The target was a STAS domain-containing protein from Streptomyces.

Target sequence: MDPVECGHSAPAAAPGPRTYRTPSGTAWVVREPSPVPGTVVLSATGEFDLHTVRCLRQALAEARHEDGGRTVLDISQVCFGDSSFLHVLVAARSADPGFVLAGPVPRQLRQLFSLSGTQRMFTIVKDRAALGFG

Starting nanobody sequence, with both chains numbered sequentially: QVQLQESGGGLVQPGGSLRLSCAASGFTVGSNWMSWVRQAPGEGREWVSTILSGGSTKYYADSVEGRFTIARDNVKNTLYLLMDSLKSDDTAVYYCARLAQLPGDKRKTYWGQGTQVTVSS

The predicted pose of the binder on its target:
Amino acid sequence: MDPVECGHSAPAAAPGPRTYRTPSGTAWVVREPSPVPGTVVLSATGEFDLHTVRCLRQALAEARHEDGGRTVLDISQVCFGDSSFLHVLVAARSADPGFVLAGPVPRQLRQLFSLSGTQRMFTIVKDRAALGFG
Amino acid sequence: QVQLQESGGGLVQPGGSLRLSCAASGFTVGSNWMSWVRQAPGEGREWVSTILSGGSTKYYADSVEGRFTIARDNVKNTLYLLMDSLKSDDTAVYYCARLAQLPGDKRKTYWGQGTQVTVSS
């Protein structure tokens, strides 16, 4: 049994302006409450590729427009990401030195980061708790 | 159908040079993130270099930076690794890889068969 499946219970997050979706419904980003002033916390869920990554790009762009300037992206529920996904993450890191990825990093993404050499470009923490977030 | 074929490996002396080639079919090298990865006997895979799609942005592992150059030829649809100042620690099988593109049958990274590089005095 492979624990790294794109799990798909009914959406837990309430629909609304804090959720970024694609028409396919296979990927979404939720803006989570953040206990740290000046920090935006985003959670990405699903399969991110050329066809779905725009919801993540939008969420990250909106996070950059807010005062505070730091974004945490929880990728623990991303079951697939490709080079389009990587491009968005690299762009976010380039625009924001405080950009942080929160794990646990799923196996497919660990392989992607390792094979592309991009893991050294990111600040990656074990999970959101490692940053003192709730 | 995606296929990658590495070539250009061989036996060289320390300080020598080699050029590895990776001929690609079933996709366009210039439109993809492409990597070189190597594996020495009894060791895990080690990332060597990546070239990003579209532009000329390139990354290198610390162990090879300044000595290796990744390049591509979009007309020949071929990825290259130019290796200079070779050391015994560079001995490995070298693979080119196309990173995952789309979900479904594209969930895995595509690899070539590899080409052996041996650096020995």

All structures and effects on binding were computed, and none was tested by experiment.

The first candidate made two changes, Q101D and L102R, in CDR3 of the starting design, which served as the initial reference. Gln101 hydrogen-bonded to target Ser83, while Leu102 only grazed a patch including target Asp49, Phe80 and Asp82. Relative to the reference, the pair was predicted to make a poorer binder and was set aside. No reliable bound structure emerged. Aspartate may have been too short to keep the hydrogen bond, or repelled by the acidic patch, but the two changes could not be judged separately.

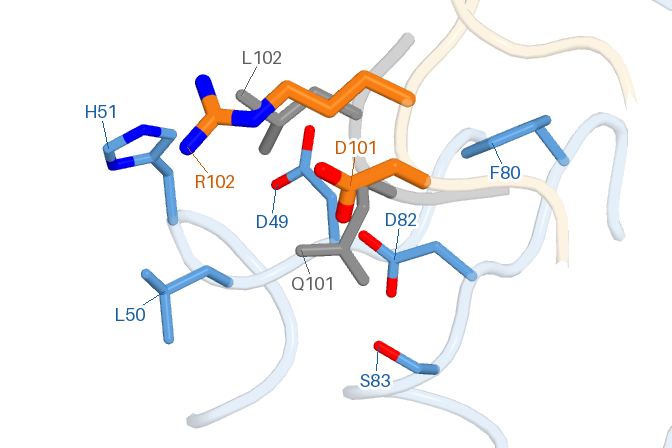
Q101D and L102R near target Asp49, Phe80, Asp82 and Ser83, with old side chains in gray, new ones in orange and target residues in blue. These views use one predicted model apiece and draw its polar contacts as dashes; the text goes by what most predictions agree on, which may be fewer bonds.

The second candidate combined T50Q and L52Y in CDR2. Thr50 hydrogen-bonded to the backbone of target Ser116, and Leu52 lightly brushed target His87. The effect was to lower predicted affinity sharply, and the reference stood. The binder could not be placed with confidence. Glutamine carries its polar group farther out than threonine and perhaps overshot the backbone partner, although the bulky tyrosine could also have interfered.

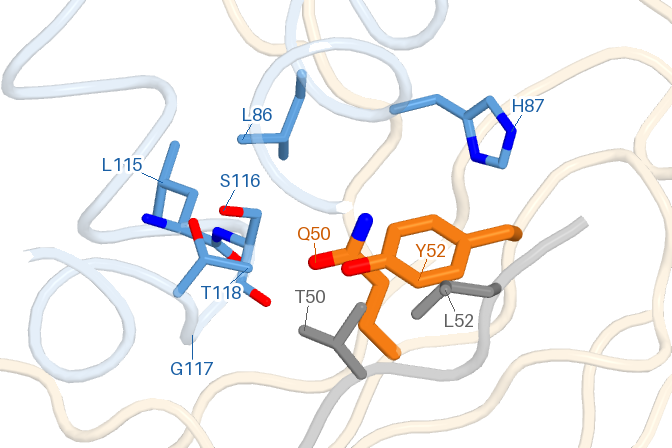
T50Q and L52Y beside target His87, Leu115, Ser116 and Gly117.

The third candidate carried L99I and R107K in CDR3. Leu99 lay against target Leu115 and Ser116, while Arg107 formed a salt bridge with target Glu47 and rested on Phe80. Given these changes, predicted binding rose, and the candidate became the reference. Ile99 and Lys107 kept the same partners, and binder Tyr59 gained a hydrogen bond to the backbone of target Ser116 and a contact with Gly117. Isoleucine branches closer to the main chain than leucine, which may have subtly reseated the binder.

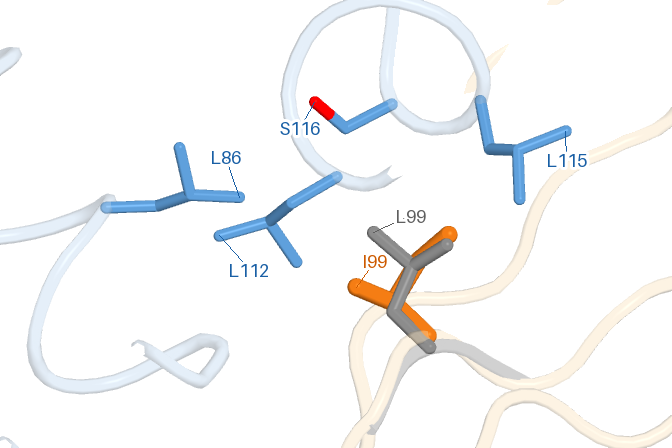
L99I among target Leu86, Leu112, Leu115 and Ser116.

The fourth candidate changed the same positions with I99P and K107R. Ile99 contacted target Leu115 and Ser116, and Lys107 engaged target Glu47 and Phe80. The prediction was of a much worse binder, so neither change was kept. No convincing complex was obtained. Because the starting design had accommodated Arg107, proline was the likelier cause: it removes a backbone hydrogen-bond donor and could have distorted the base of CDR3.

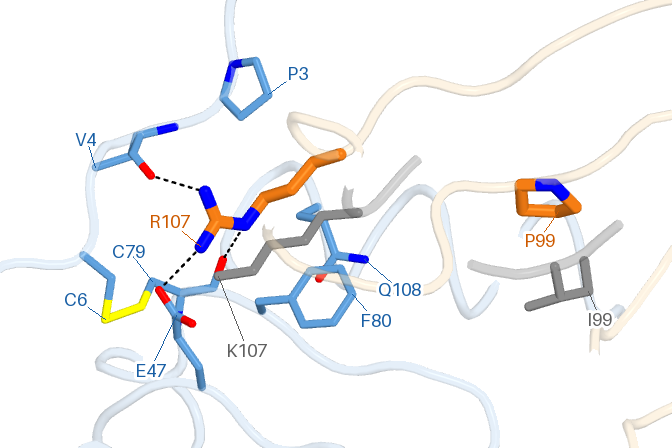
I99P and K107R with target residues including Glu47, Cys79 and Phe80.

The fifth candidate paired W33F in CDR1 with L102R in CDR3. Trp33 spread across target Ser83, Leu86, His87 and Ser116, whereas Leu102 just reached target Asp82. The variant was predicted to be strongly affinity-lowering and was dropped. Its position on the target was uncertain. A phenyl ring covers less area than an indole and may have failed to bridge these helical residues, though W33F was not examined alone.

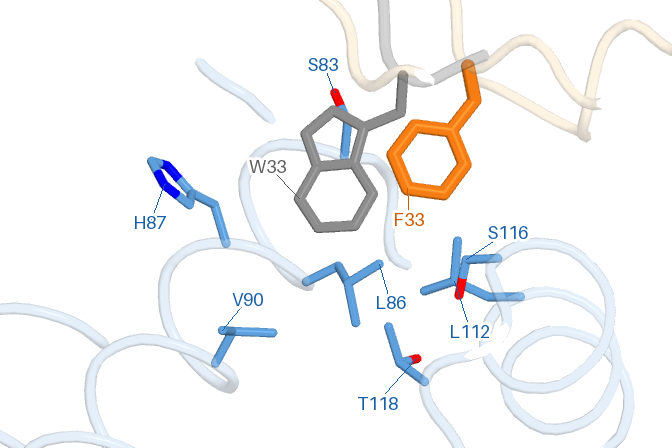
W33F facing target Ser83, Leu86, His87 and Ser116.

The sixth candidate introduced Y59V in CDR2 and P103Y in CDR3. Tyr59 hydrogen-bonded to the backbone of target Ser116 and lay against Gly117 and Met121, while Pro103 touched target His51. In the model the pair appeared about neutral for binding, and the reference was retained. Val59 kept only the contact with target Met121, and Tyr103 found no lasting partner. The backbone of binder Tyr60 gained a hydrogen bond to target Arg120, which may have offset the losses.

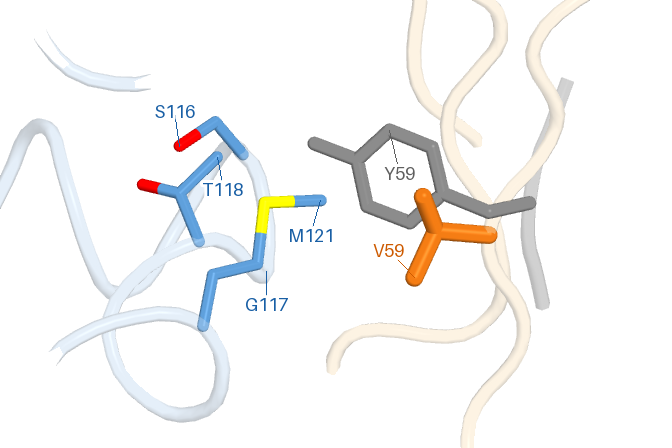
Y59V beside target Ser116, Gly117, Thr118 and Met121.

The seventh candidate combined W33Q with L102R, replacing the indole that covered target Ser83, Leu86, His87 and Ser116 and the leucine that skimmed target Asp82. Relative to the reference, this made a far poorer predicted binder, which was discarded. No dependable binding geometry was found. Flexible, polar glutamine would offer target Leu86 little hydrophobic surface. Both replacements of Trp33 were thus consistent with a need for the large ring, although both had been accompanied by L102R.

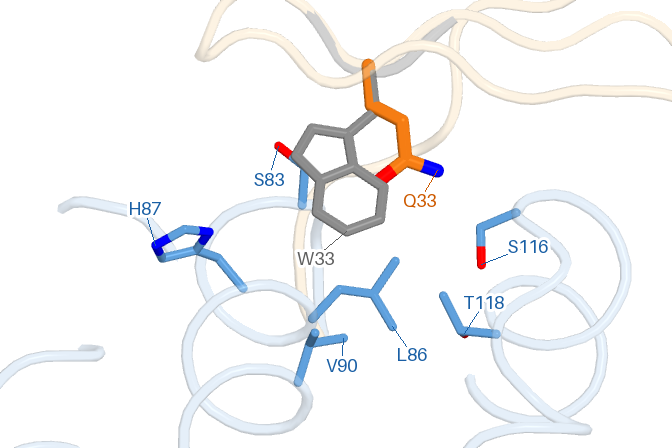
W33Q, overlaid on the reference pose, near target Ser83, Leu86, His87 and Ser116.

The eighth candidate made the single change I99L, at the CDR3 position facing target Leu115 and Ser116. Its effect was to lower computed affinity, so Ile99 stayed. Leucine touched the same two residues, but binder Tyr59 lost its hydrogen bond to target Ser116 and its contact with Gly117. With Lys107 held constant, this comparison isolated an advantage for isoleucine. Since the two side chains are isomers, shape was the likely reason, perhaps acting through the fit of neighboring parts of the binder.

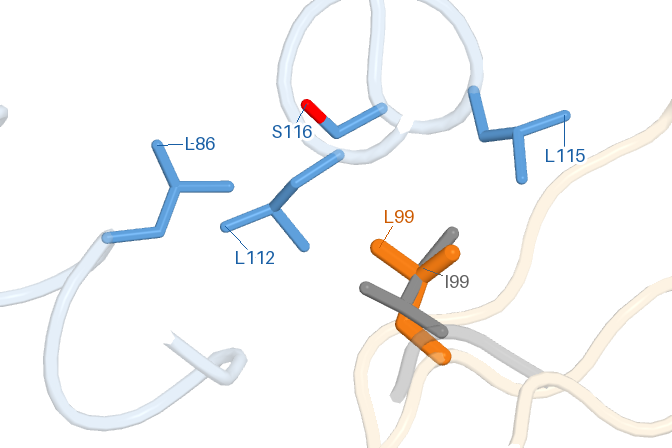
I99L with target Leu86, Leu112, Leu115 and Ser116.

The ninth candidate carried S35D in CDR1 and K106Y in CDR3. Ser35 hydrogen-bonded to the backbone of target Leu115, while Lys106 had no consistent partner. Given these changes, predicted binding dropped steeply, and both were abandoned. The model did not settle on a complex. Charged aspartate cannot donate a hydrogen bond as serine does and is costly to bury, making S35D a plausible cause, although a contribution from Tyr106 could not be excluded.

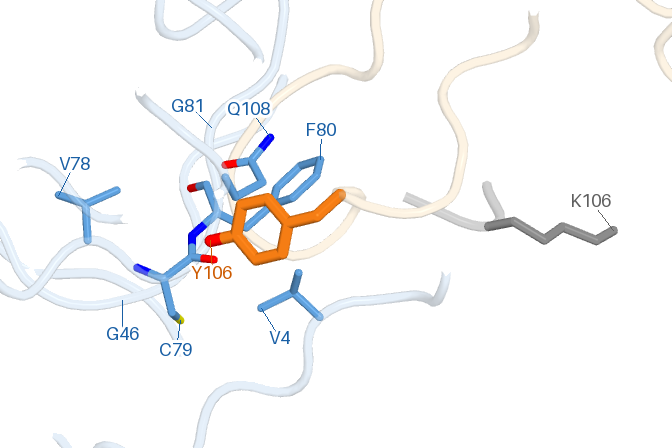
K106Y, overlaid on the reference pose, near target Val78, Cys79, Phe80 and Gly81.

The tenth candidate joined I99Y and L102E in CDR3. Ile99 sat against target Leu115 and Ser116, and Leu102 made a glancing contact with target Asp82. It was modeled as a much worse binder and was not pursued. Its contacts could not be reliably assigned. Tyrosine may have been too large for a site that distinguished even isoleucine from leucine, and glutamate would have brought negative charge toward an acidic surface.

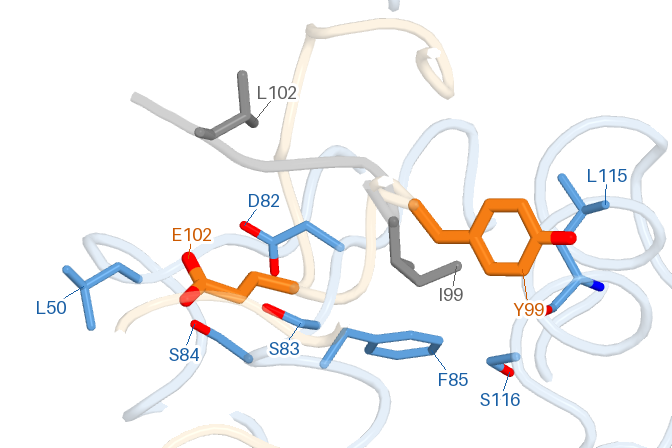
I99Y and L102E, overlaid on the reference pose, with target Asp82, Ser83, Leu115 and Ser116.

The eleventh candidate introduced Y59T and P103S. Tyr59 engaged target Ser116, Gly117 and Met121, and Pro103 leaned on target His51. The variant was classed as strongly affinity-lowering in the prediction, leaving the reference in place. No trustworthy arrangement was obtained. Valine and tyrosine had been tolerated together at these positions, so losing the original side chains seemed an insufficient explanation. Polar threonine may have suited target Met121 less than valine did, or serine may have loosened CDR3.

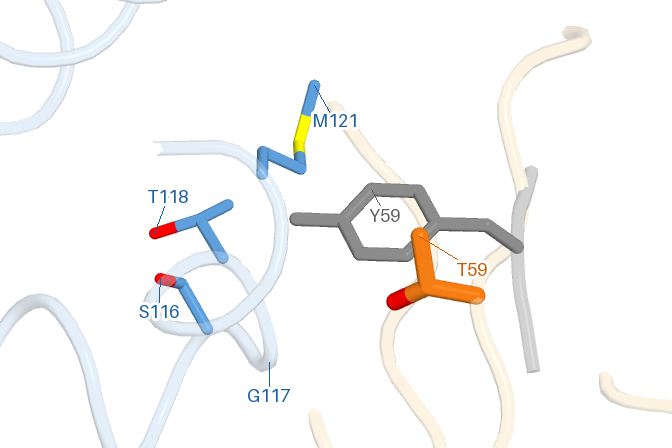
Y59T near target Ser116, Gly117, Thr118 and Met121.

The twelfth candidate combined L52R in CDR2 with L102R in CDR3. In the reference, Leu52 had no persistent target contact and Leu102 scarcely reached target Asp82. The pair appeared beneficial to predicted binding, and the candidate became the new reference. Arg52 hydrogen-bonded to target His87. Arg102 formed salt bridges with target Glu47 and Asp49, lay against Asp49 and Phe80, and hydrogen-bonded through its backbone to Asp82. Binder Tyr59, meanwhile, lost its links to target Ser116 and Gly117.

The long, positive side chain at position 102 probably complemented the acidic loops, though the gain could not be divided between the arginines. L102R had also been present in three poorer candidates, which now pointed toward its companions there, Q101D, W33F and W33Q, as the liabilities.

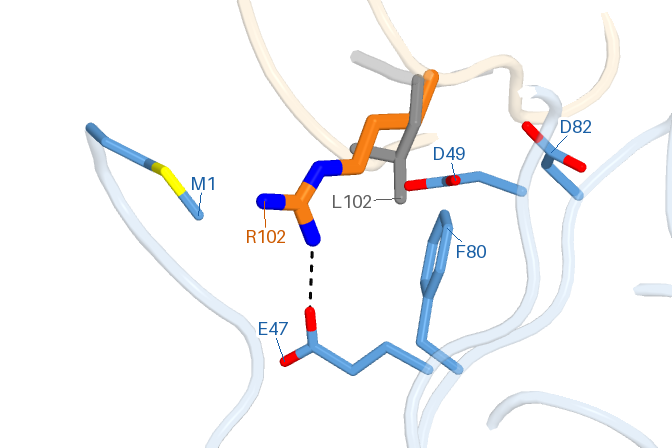
L102R among target Glu47, Asp49, Phe80 and Asp82.

The thirteenth candidate carried Y59F and Q101K. Tyr59 now rested on target Met121, and Gln101 lightly touched target Asp82 and Ser83. Relative to the reference, the changes were predicted to make a far poorer binder and were rejected. Phe59 still contacted target Met121, while Lys101 grazed only target Asp82. These small differences in contacts did not explain so large a loss.

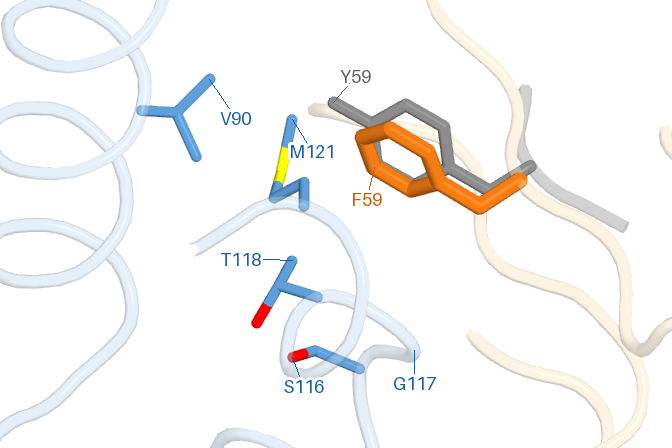
Y59F with target Val90, Ser116, Gly117 and Met121.

The fourteenth candidate made the single change K106G, removing a CDR3 side chain that had no stable contact with the target. The effect was to raise predicted affinity, and Gly106 was carried into the reference. The glycine only brushed target Phe80, hardly enough to account for the gain. Its backbone freedom may have let the loop settle more comfortably, or the lysine may have been unfavorable among the loop's other positive charges.

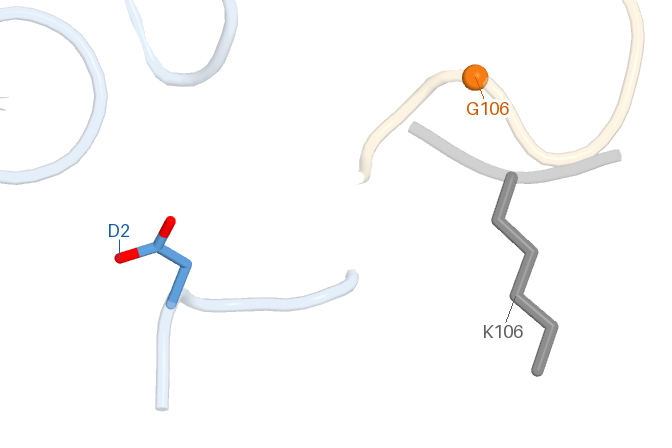
K106G shown with target Asp2.

The fifteenth candidate paired I99M with R102N. Ile99 contacted target Leu115 and Ser116, while Arg102 bridged target Glu47 and Asp49 and also engaged Phe80 and Asp82. Given this pair, modeled binding fell sharply, and the reference was kept. The bound structure was left in doubt. Short, neutral asparagine could not have reproduced the salt bridges, and unbranched methionine may have lacked the shape favored at position 99.

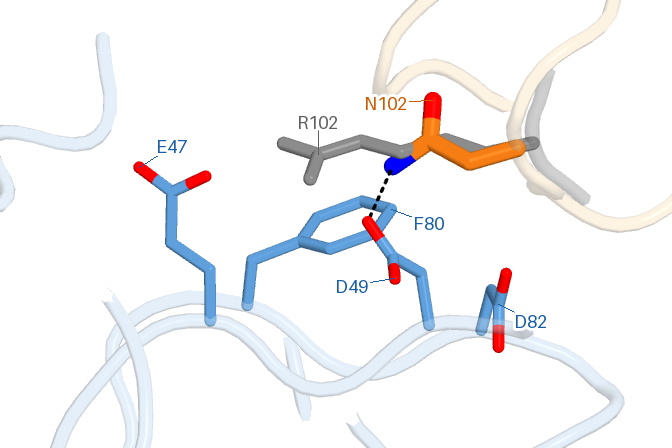
R102N beside target Glu47, Asp49, Phe80 and Asp82.

The sixteenth candidate carried R102Y alone, replacing the arginine that interacted with target Glu47, Asp49, Phe80 and Asp82. By prediction it was probably a worse binder, and Arg102 was retained. The nanobody adopted a different pose, with Tyr102 against target Gly16, Pro17, Arg31, Glu32 and Pro33. This single change suggested that arginine helped hold the binder at the acidic patch, a role the neutral aromatic ring did not fill.

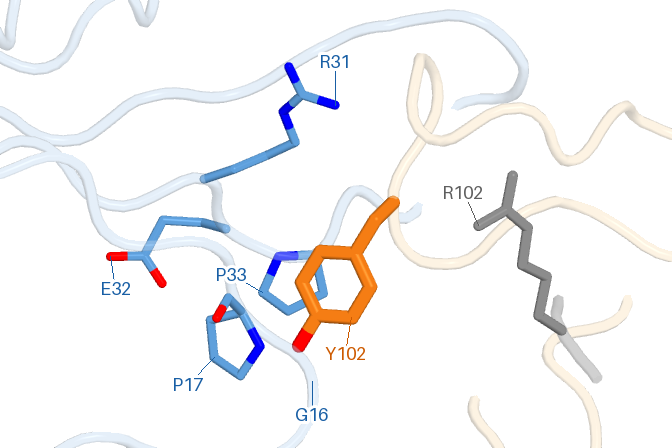
R102Y, with the reference binder overlaid on the candidate's pose, near target Gly16, Pro17, Arg31, Glu32 and Pro33.

The seventeenth candidate combined Y59R and R102L. Tyr59 lay against target Met121, and Arg102 paired with target Glu47 and Asp49 beside Phe80 and Asp82. The variant was computed to be strongly affinity-lowering and was not adopted. No well-defined complex resulted. Returning to leucine removed the charge needed for the salt bridges, and arginine may have been a poor neighbor for the nonpolar methionine, but their shares of the loss were unknown.

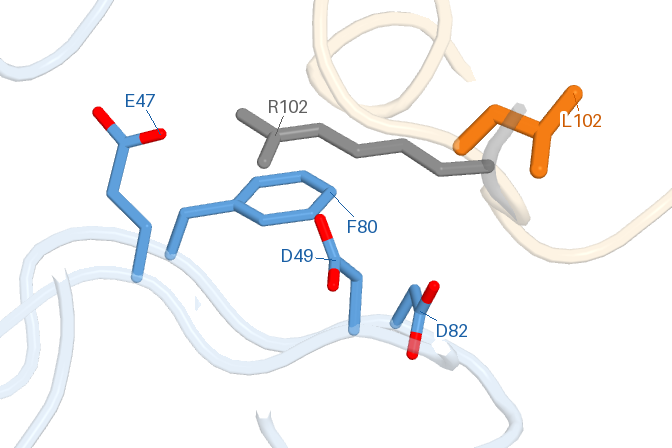
R102L with target Glu47, Asp49, Phe80 and Asp82.

The best design overall was the fourteenth candidate, which had accumulated L52R, L99I, L102R, K106G and R107K. It was predicted to bind far better than the starting nanobody, with moderate confidence in the modeled interface.

Final sequence: QVQLQESGGGLVQPGGSLRLSCAASGFTVGSNWMSWVRQAPGEGREWVSTIRSGGSTKYYADSVEGRFTIARDNVKNTLYLLMDSLKSDDTAVYYCARIAQRPGDGKKTYWGQGTQVTVSS

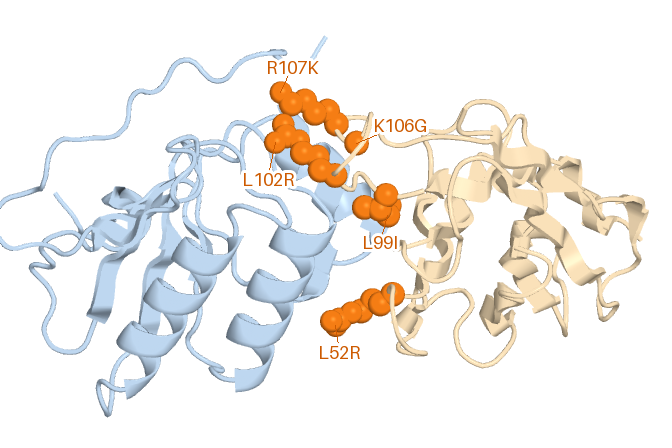
The whole final complex, with the target in pale blue, the binder in pale orange and the side chains that differ from the start as orange spheres.

Taken together, the predictions favored a binder that fitted closely against the target's helices and brought positive charge to its acidic loops. On the helices, this meant a broad aromatic ring, Trp33, over target Leu86 and His87, and a compact, branched Ile99 against target Leu115 and Ser116, supported by framework Trp47, Thr109 and Trp111. The small hydroxyl side chains of binder Ser35 and Thr50 hydrogen-bonded to the target backbone there. Around this core, binder Arg52 met target His87, Tyr59 met target Met121, Asp62 paired with target Arg120, and Ala100 and Gln101 hydrogen-bonded to target Ser83. At the loops, the predictions favored Arg102 reaching target Glu47 and Asp49, along with glycine at binder position 106; Lys107 rested on target Phe80, though its own benefit was never isolated.

The clearest things to avoid in the binder were replacing Arg102 with a neutral residue and altering the shape of Ile99. On the weaker evidence of paired changes, the predictions also disfavored shrinking Trp33, lengthening or charging the small residues at positions 35 and 50, and placing either charge at position 101.